# Fitting a minibinder to a mixed surface on lumazine synthase

How can one small protein cover nonpolar side chains while also satisfying the charged and polar groups beside them? This site on 6,7-dimethyl-8-ribityllumazine synthase has all of these. Burying hydrocarbon is generally favorable, but a polar group that gives up its water needs a new partner.

The target sequence is: MTIEICKKLHVLIVEARFYDGISDALLTGAVSTLQKAEATYDIVTVPGALEIPGAIAFAEKNSKIYYDGYVALGCVIRGETYHFEIVANDSCRALMDLTIHKHLAIGNGILTVENEKQAWARAKQDEKNKGGFAAQAALCMIALKKRFGEIIKYG

The starting design, a helical minibinder of 66 residues, is: MDAEERMFTKIEGNLEYNQEDYRELLAEARAKGNADLAEHAQGMVDSYFDLIQMVRRERERYRAAQ

Co-folded model of the target and the binder:
């Protein structure tokens, strides 16, 4: 493993639970991945996908707990309104902005799909396991961030 | 393969997996005529492409420094 083992990683999971069953599956996958990496975690639930980036920003700026990285979990299913595009694009863009501008290690597990069937196919651990892959993405980005820190600090 | 090469391989693999998932979503959206979802999925495919290229460039810099 390329991740340094001299300390346990601590990750914040921020989830929006609009669809309880899908949220449970995403969380199970994410937790399983973090546990296999021997990482510890906290979980925070927010009202919707648009609130996930703000909660990460609050935790980064105001939490007394240090987080090595973040996992975002949510599900946005296309409805009859035109707001799906805004919620899906803006939540994902805000996470990217936090990564690029605040140098945060974030795994994006916000599902943006047409229907519940597509959501389940992505959430289930024995299918696409997007919750697990979001946690893996967070762990990967933590490792990359530490590599840059080591280069800058010693080189 | 050394530890840094294994790290880069895992990062690239994760990003490629996510990009491919969005390609599948994009194909399904286009087949159903769901233009809004297709535009979103295309944007995600493009974003993952940019990230993959960034990681590959950093991997090349690592190799050049060896």
């Amino acid at each position: 493993m390329t991740i340094e083992i001299c300390k346990k990683l601590h990750v914040l999971i921020v989830e929006a639970r609009f669809y309880d069953g899908i949220s449970d599956a995403l969380l199970t996958g994410a937790v399983s991945t973090l546990q296999k990496a021997e990482a510890t975690y906290d979980i925070v639930t927010v009202p919707g996908a648009l609130e996930i980036p703000g909660a990460i920003a609050f935790a980064e700026k105001n939490s007394k707990i240090y987080y090595d990285g973040y996992v975002a979990l949510g599900c946005v299913i296309r409805g009859e309104t035109y707001h799906f595009e805004i919620v899906a694009n803006d939540s994902c863009r805000a996470l990217m902005d936090l990564t690029i501008h605040k140098h945060l290690a974030i795994g994006n597990g916000i599902l943006t799909v047409e229907n519940e069937k597509q959501a389940w196919a992505r959430a289930k651990q024995d299918e696409k396991n997007k919750g697990g892959f979001a946690a893996q993405a967070a762990l990967c980005m933590i490792a990359l961030k530490k590599r840059f820190g080591e280069i800058i600090k010693y080189g | 393969m050394d530890a840094e090469e294994r790290m880069f391989t895992k990062i690239e693999g994760n990003l490629e997996y996510n990009q491919e998932d969005y390609r599948e979503l994009l194909a399904e959206a286009r087949a159903k005529g769901n233009a809004d979802l297709a535009e979103h999925a295309q944007g995600m495919v493009d974003s993952y492409f940019d990230l993959i290229q960034m990681v590959r460039r950093e991997r090349e810099r690592y190799r050049a420094a060896q």

All structures and binding effects here are computed predictions, with no experimental measurements behind them. Each variant makes one edit to the template, meaning the best design so far, and is compared with it. Edits always refer to binder positions.

## Helix 2 beside the target's F84 and E85

E39R is likely a large improvement. In the starting design, E39 on binder helix 2 lies near the target's E85, so negative charges face each other. Arginine replaces that pairing with a salt bridge. The binder's D36 also settles against E85, and its Y22 gains a hydrogen bond to the target's T112. Turning repulsion into attraction probably explains much of the gain, and R39 enters the template.

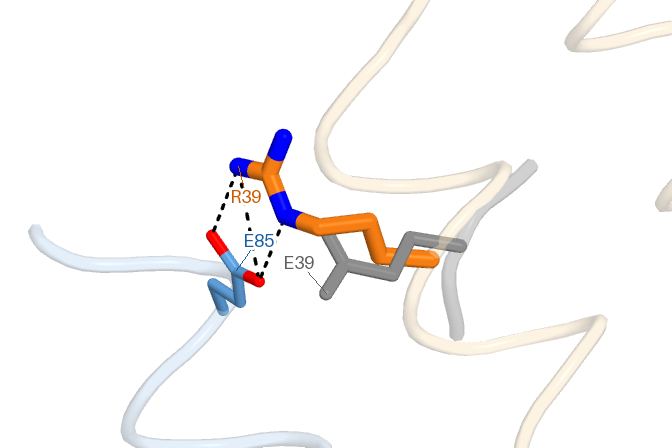
E39R beside the target's E85, with the old side chain in gray, the new one in orange and the target in blue. Only one of the repeated predictions is pictured each time, with dashes for its possible hydrogen bonds; the text follows the consensus of the predictions, so the two can differ.

The predicted affinity with L37F is improved. Leucine at this helix 2 position rests against the target's F84 and E114. Phenylalanine keeps those neighbors and reaches the strand residues T112 and V113, while the binder's L25 gains contact with the target's Q118 and R122. The broader ring seems to fill this space more completely. F37 is carried forward.

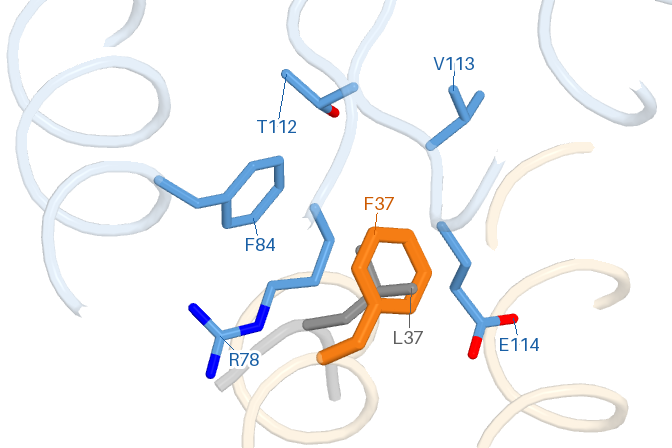
L37F with target residues R78, F84, T112, V113 and E114.

## The nonpolar patch around the target's C140

I11V against the template is a tie in predicted binding. I11, on binder helix 1, touches the target's C140 and L144. Valine, one carbon smaller, retains only C140. The contact with L144 apparently contributes little from this position, and the template keeps isoleucine.

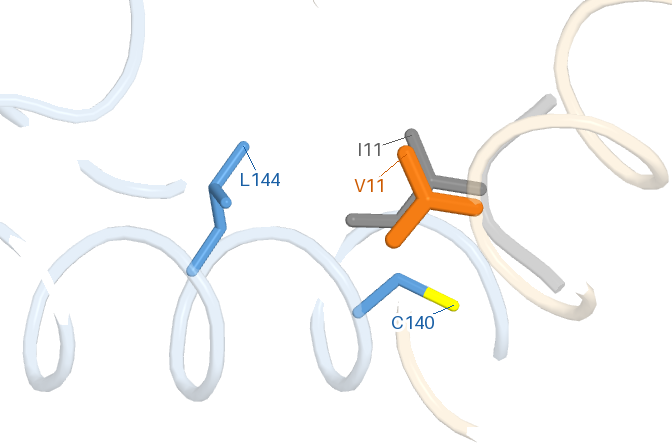
I11V with the target's C140 and L144.

With I11L, the binder is predicted to outperform the template. Leucine stays against the target's C140 and trades L144 for M141, while the binder's F8 takes up L144. The binder's E4 loses a salt bridge to the target's R147, and its M7 leaves the target's A143. Since leucine and isoleucine are isomers, the net gain probably comes from shape: branching farther from the backbone may suit this patch. L11 joins the template.

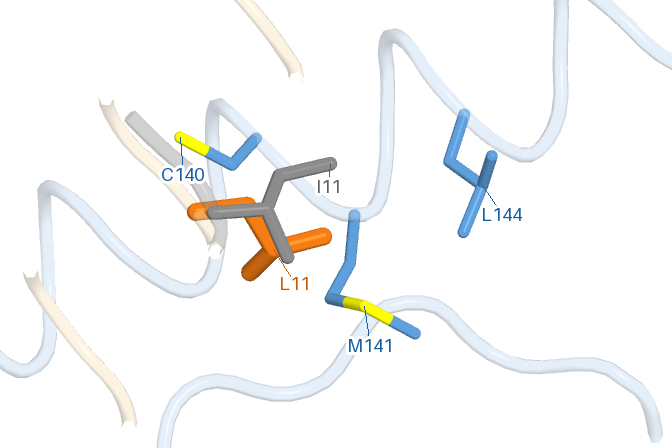
I11L with the target's C140, M141 and L144.

Following L51F, the binder is expected to bind about as strongly as before. L51 on helix 2 has no consistent target partner. Phenylalanine reaches the target's M141, and the binder's M7 regains the target's A143. Added contact evidently does not guarantee a benefit, and the edit is set aside.

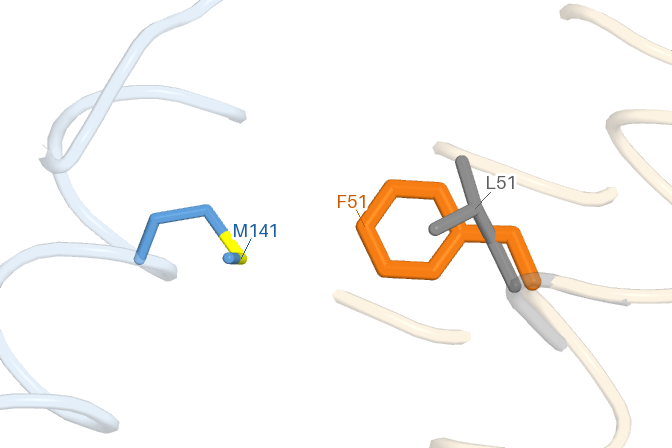
L51F beside the target's M141.

## Charged side chains along the binder's helices

E24D is likely a wash. E24 on helix 1 forms a salt bridge with K128 in a target loop, whereas the shorter aspartate makes no lasting contact. Ion pairs can be worth little when water competes for both partners, which may be the case here. The template retains E24.

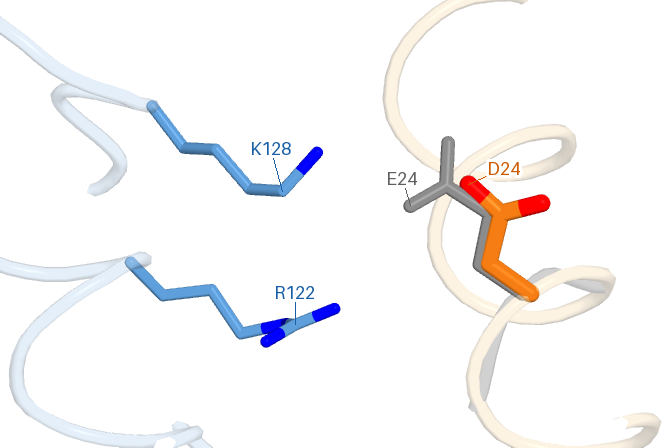
E24D with the target's R122 and K128.

The predicted affinity with K10W is severely compromised. K10 on helix 1 only grazes the target's Q136 and C140. Tryptophan lies against Q136, while elsewhere the binder's L51 meets the target's M96 and its L25 loses the target's V113. These contacts do not explain so large a loss, although a bulky ring may fit poorly where a flexible, charged chain sat. Lysine stays.

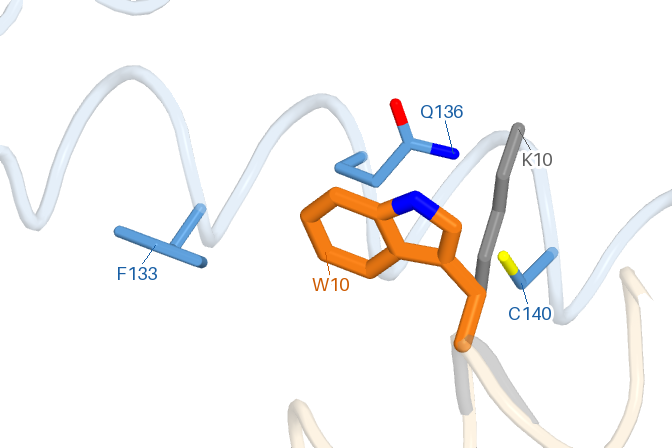
K10W with the target's F133, Q136 and C140.

Between E58R and the template, the predicted advantage goes to the template. E58 on helix 2 touches the target's F148 and, in this template, forms a salt bridge with R147. Arginine preserves the F148 contact but cannot pair with another positive group. That loss plausibly accounts for the result, even though the binder's E4 picks up a bridge to R147. The edit is dropped.

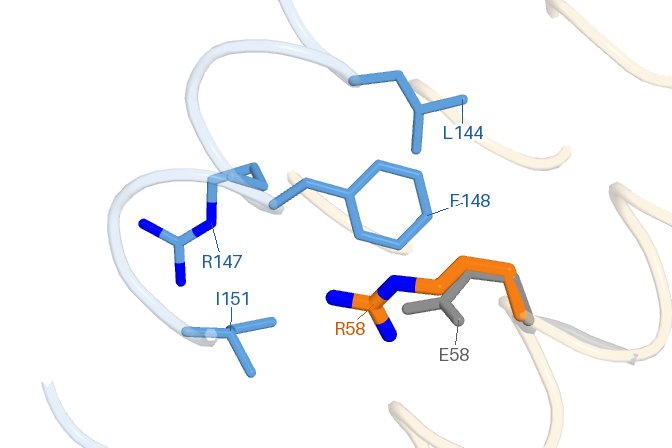
E58R with target residues L144, R147, F148 and I151.

## The contact face and ends of helix 1

With L11Y, the binder is predicted to perform like the template. Tyrosine keeps leucine's contacts with the target's C140 and M141 and adds A137. Position 11 therefore appears to have room for a ring without rewarding the extra size. Leucine remains.

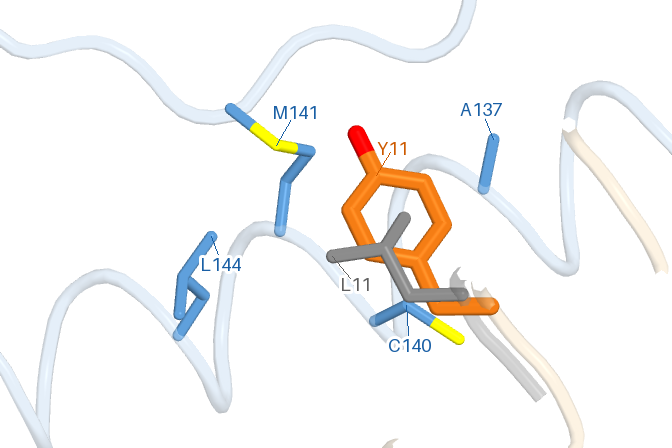
L11Y with the target's A137, C140, M141 and L144.

Following K32A, modelled binding is about as strong as before. K32, at the C-terminal end of helix 1, forms a salt bridge with the target's E114, which alanine scarcely reaches. As at position 24, a visible ion pair seems dispensable. The template is unchanged.

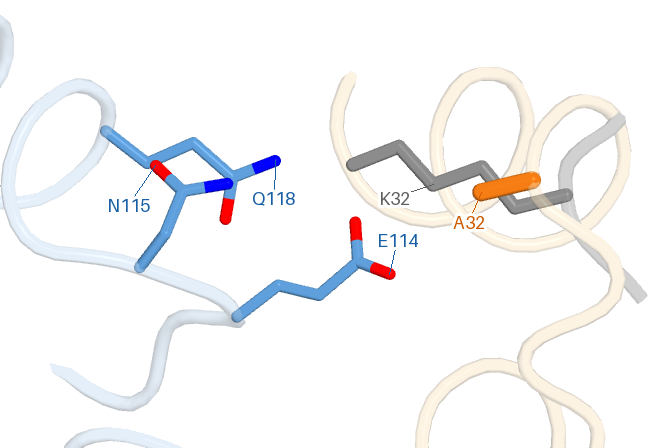
K32A with the target's E114, N115 and Q118.

E4D is likely neutral. Near the start of helix 1, E4 sits close to the like-charged E150 of the target, while aspartate instead pairs with the target's R147. The exchange looks favorable, so the contacts alone do not explain the tie. It is not carried forward.

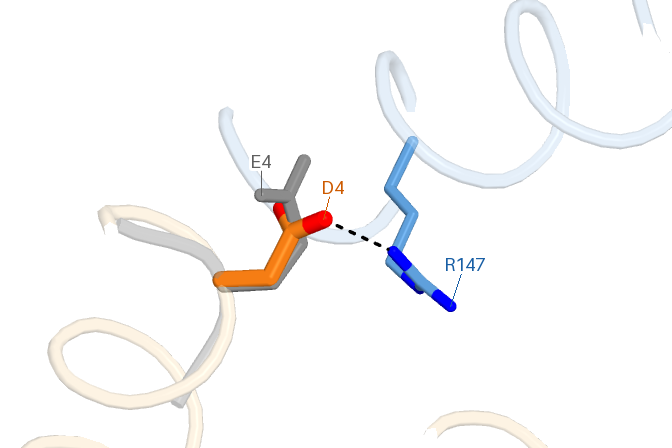
E4D beside the target's R147.

## Polar contacts near the target's T112 and K128

The computed affinity with H40S is sharply reduced. H40 on helix 2 nestles against the target's F84, A88 and T112 and hydrogen-bonds to N89 and T112. Serine keeps only the F84 contact. Although polar, it is probably too short to reach the same partners or fill the space that the ring leaves. H40 stays.

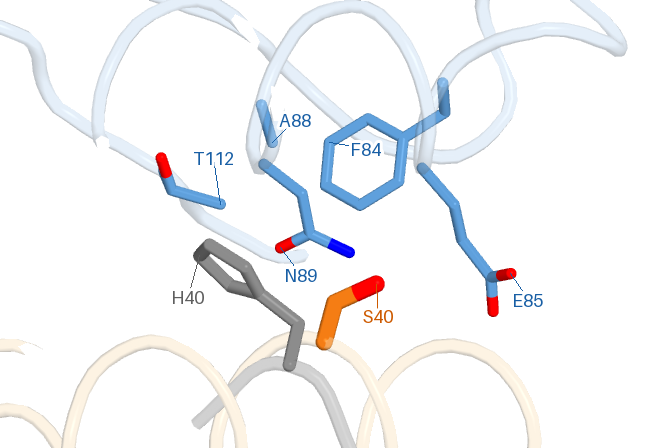
H40S with target residues F84, E85, A88, N89 and T112.

Comparing D21P with the template, predicted binding favors the template by a wide margin. D21, within helix 1, forms salt bridges with a positive cluster on the target: R122, K128 and K130. The proline variant cannot be placed reliably on the target, so its contacts are unknown. Proline removes the charge and also lacks the backbone NH that a helix uses for hydrogen bonding. Either effect could be responsible, and this variant cannot separate them. Aspartate is retained.

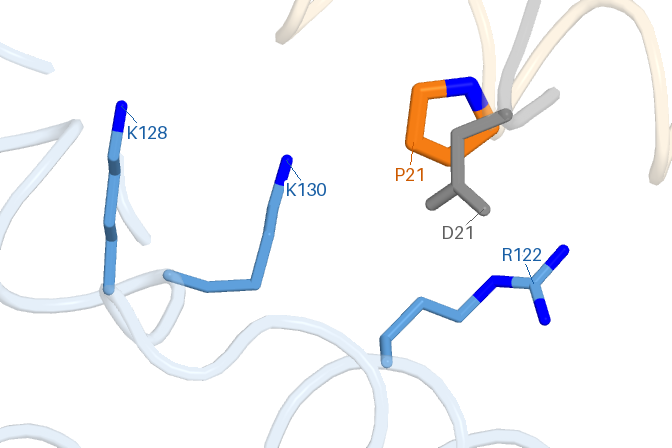
D21P with the target's R122, K128 and K130.

## The binder's loop and its flanking helices

With N34D, the binder is predicted to underperform the template. N34, in the loop between the helices, hydrogen-bonds to the target's E114. Aspartate gains a salt bridge to the target's R78, but gives up that hydrogen bond and puts a negative charge near E114. The costs appear to exceed the benefit, which shows why a new charge must be weighed against all its neighbors. The edit is left out.

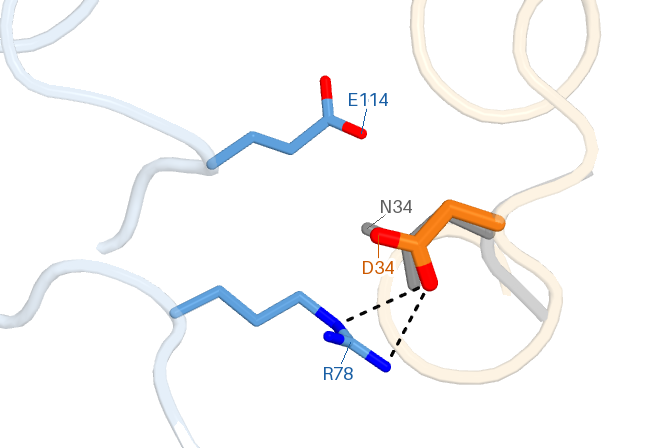
N34D with the target's R78 and E114.

Following Y17F, the binder is expected to hold the target about as tightly as before. Y17 on helix 1 lies against the target's K128 and F133, and its hydroxyl bonds to the K128 backbone. Phenylalanine loses that bond, keeps the packing and also touches K130. The hydroxyl seems optional, or the added contact offsets its loss. The template keeps tyrosine.

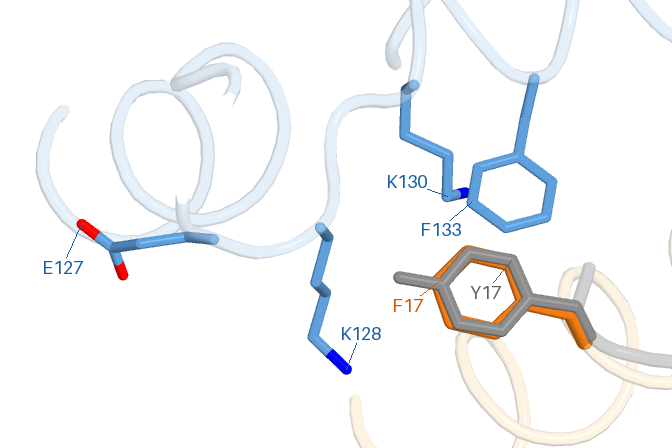
Y17F with the target's E127, K128, K130 and F133.

H40F is likely a major setback. Phenylalanine contacts the target's A88, N89 and T112 but cannot make histidine's hydrogen bonds, and it no longer touches F84. The binder's R39 also loses its bridge to the target's E85, and its F8 leaves the target's L144. Taken with H40S, this suggests that the position needs ring-sized bulk and hydrogen bonding together. Histidine is kept.

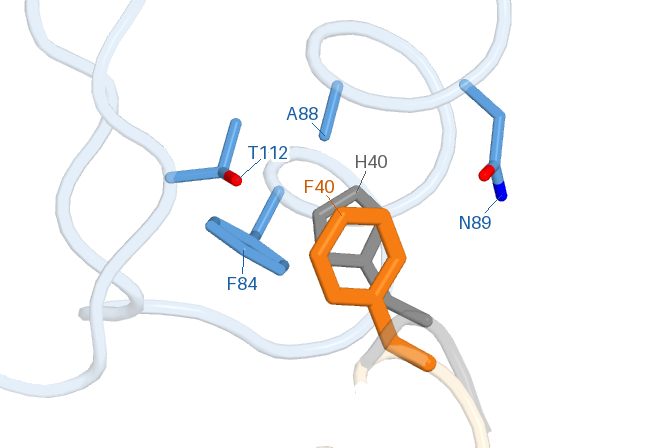
H40F with the target's F84, A88, N89 and T112.

The predicted affinity with N34S is essentially unaltered. Like asparagine, serine hydrogen-bonds to the target's E114 from the binder's loop. Set beside N34D, this suggests that a neutral donor matters more here than the exact side chain. N34 remains in the template.

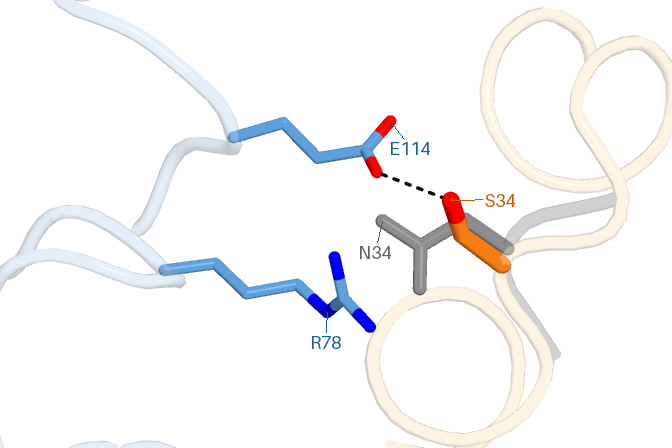
N34S with the target's R78 and E114.

## Helix 1 opposite the target's E114 and C140

For A29R against the template, the computed advantage lies heavily with the template. A29 on helix 1 makes only glancing contact with the target's E114. Arginine might seem a natural partner for that glutamate, but the variant yields no dependable bound arrangement. One possible reason is that a long side chain has no room here, though there are no contacts to confirm it. Alanine stays.

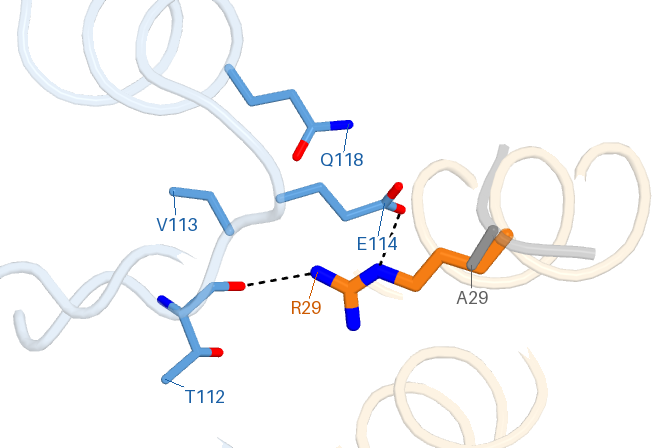
A29R with target residues T112, V113, E114 and Q118.

With M7N, the binder is predicted to do better than the template. M7, early in helix 1, leans on the target's L144. Asparagine instead sits against C140 and hydrogen-bonds to its backbone, while the binder's F8 still covers L144. Even a nonpolar patch has polar backbone atoms, and engaging one plausibly outweighs the lost methionine contact. N7 is adopted.

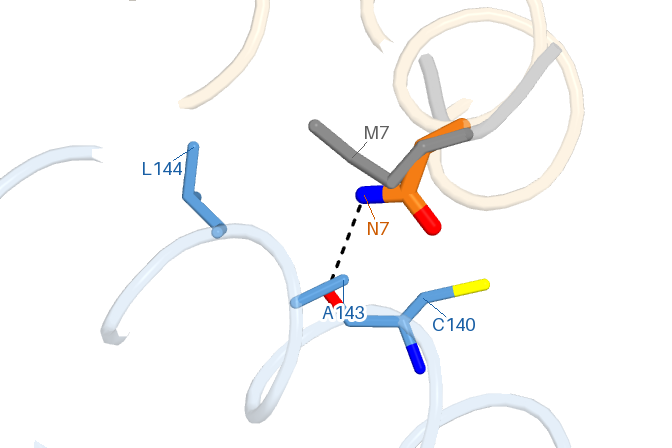
M7N with the target's C140, A143 and L144.

## The interface as a whole

The best design overall combines M7N, I11L, L37F and E39R, and is predicted to bind far better than the starting design.

Its sequence is: MDAEERNFTKLEGNLEYNQEDYRELLAEARAKGNADFARHAQGMVDSYFDLIQMVRRERERYRAAQ

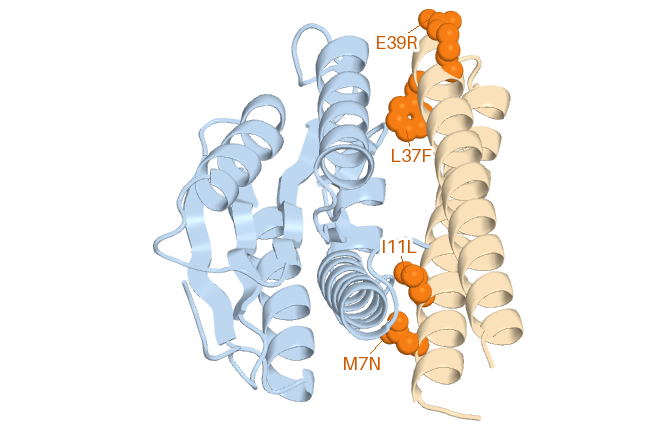
The whole final complex, with the target in pale blue, the binder in pale orange and the side chains that differ from the start as orange spheres.

On binder helix 2, the predictions favor histidine at 40, which both packs and hydrogen-bonds near the target's N89 and T112. They also favor an aromatic ring at 37 between the target's F84 and its strand, a positive charge at 39 facing the target's E85, and glutamate over arginine at 58 near the target's R147.

On binder helix 1, they favor asparagine at 7 for the target's C140 backbone, leucine at 11 against the target's C140 and M141 (tyrosine does about as well), and keeping aspartate at 21 within the positive cluster. Loop position 34 is best served by a neutral hydrogen-bond donor. The salt bridges from binder positions 24 and 32 and the hydroxyl at 17 each appear expendable when removed singly.

The predictions disfavor an acidic side chain at binder position 34 or 39, where it faces a target glutamate. They also weigh heavily against proline at 21, tryptophan at 10, arginine at 29, and replacements at 40 that offer only bulk or only polarity.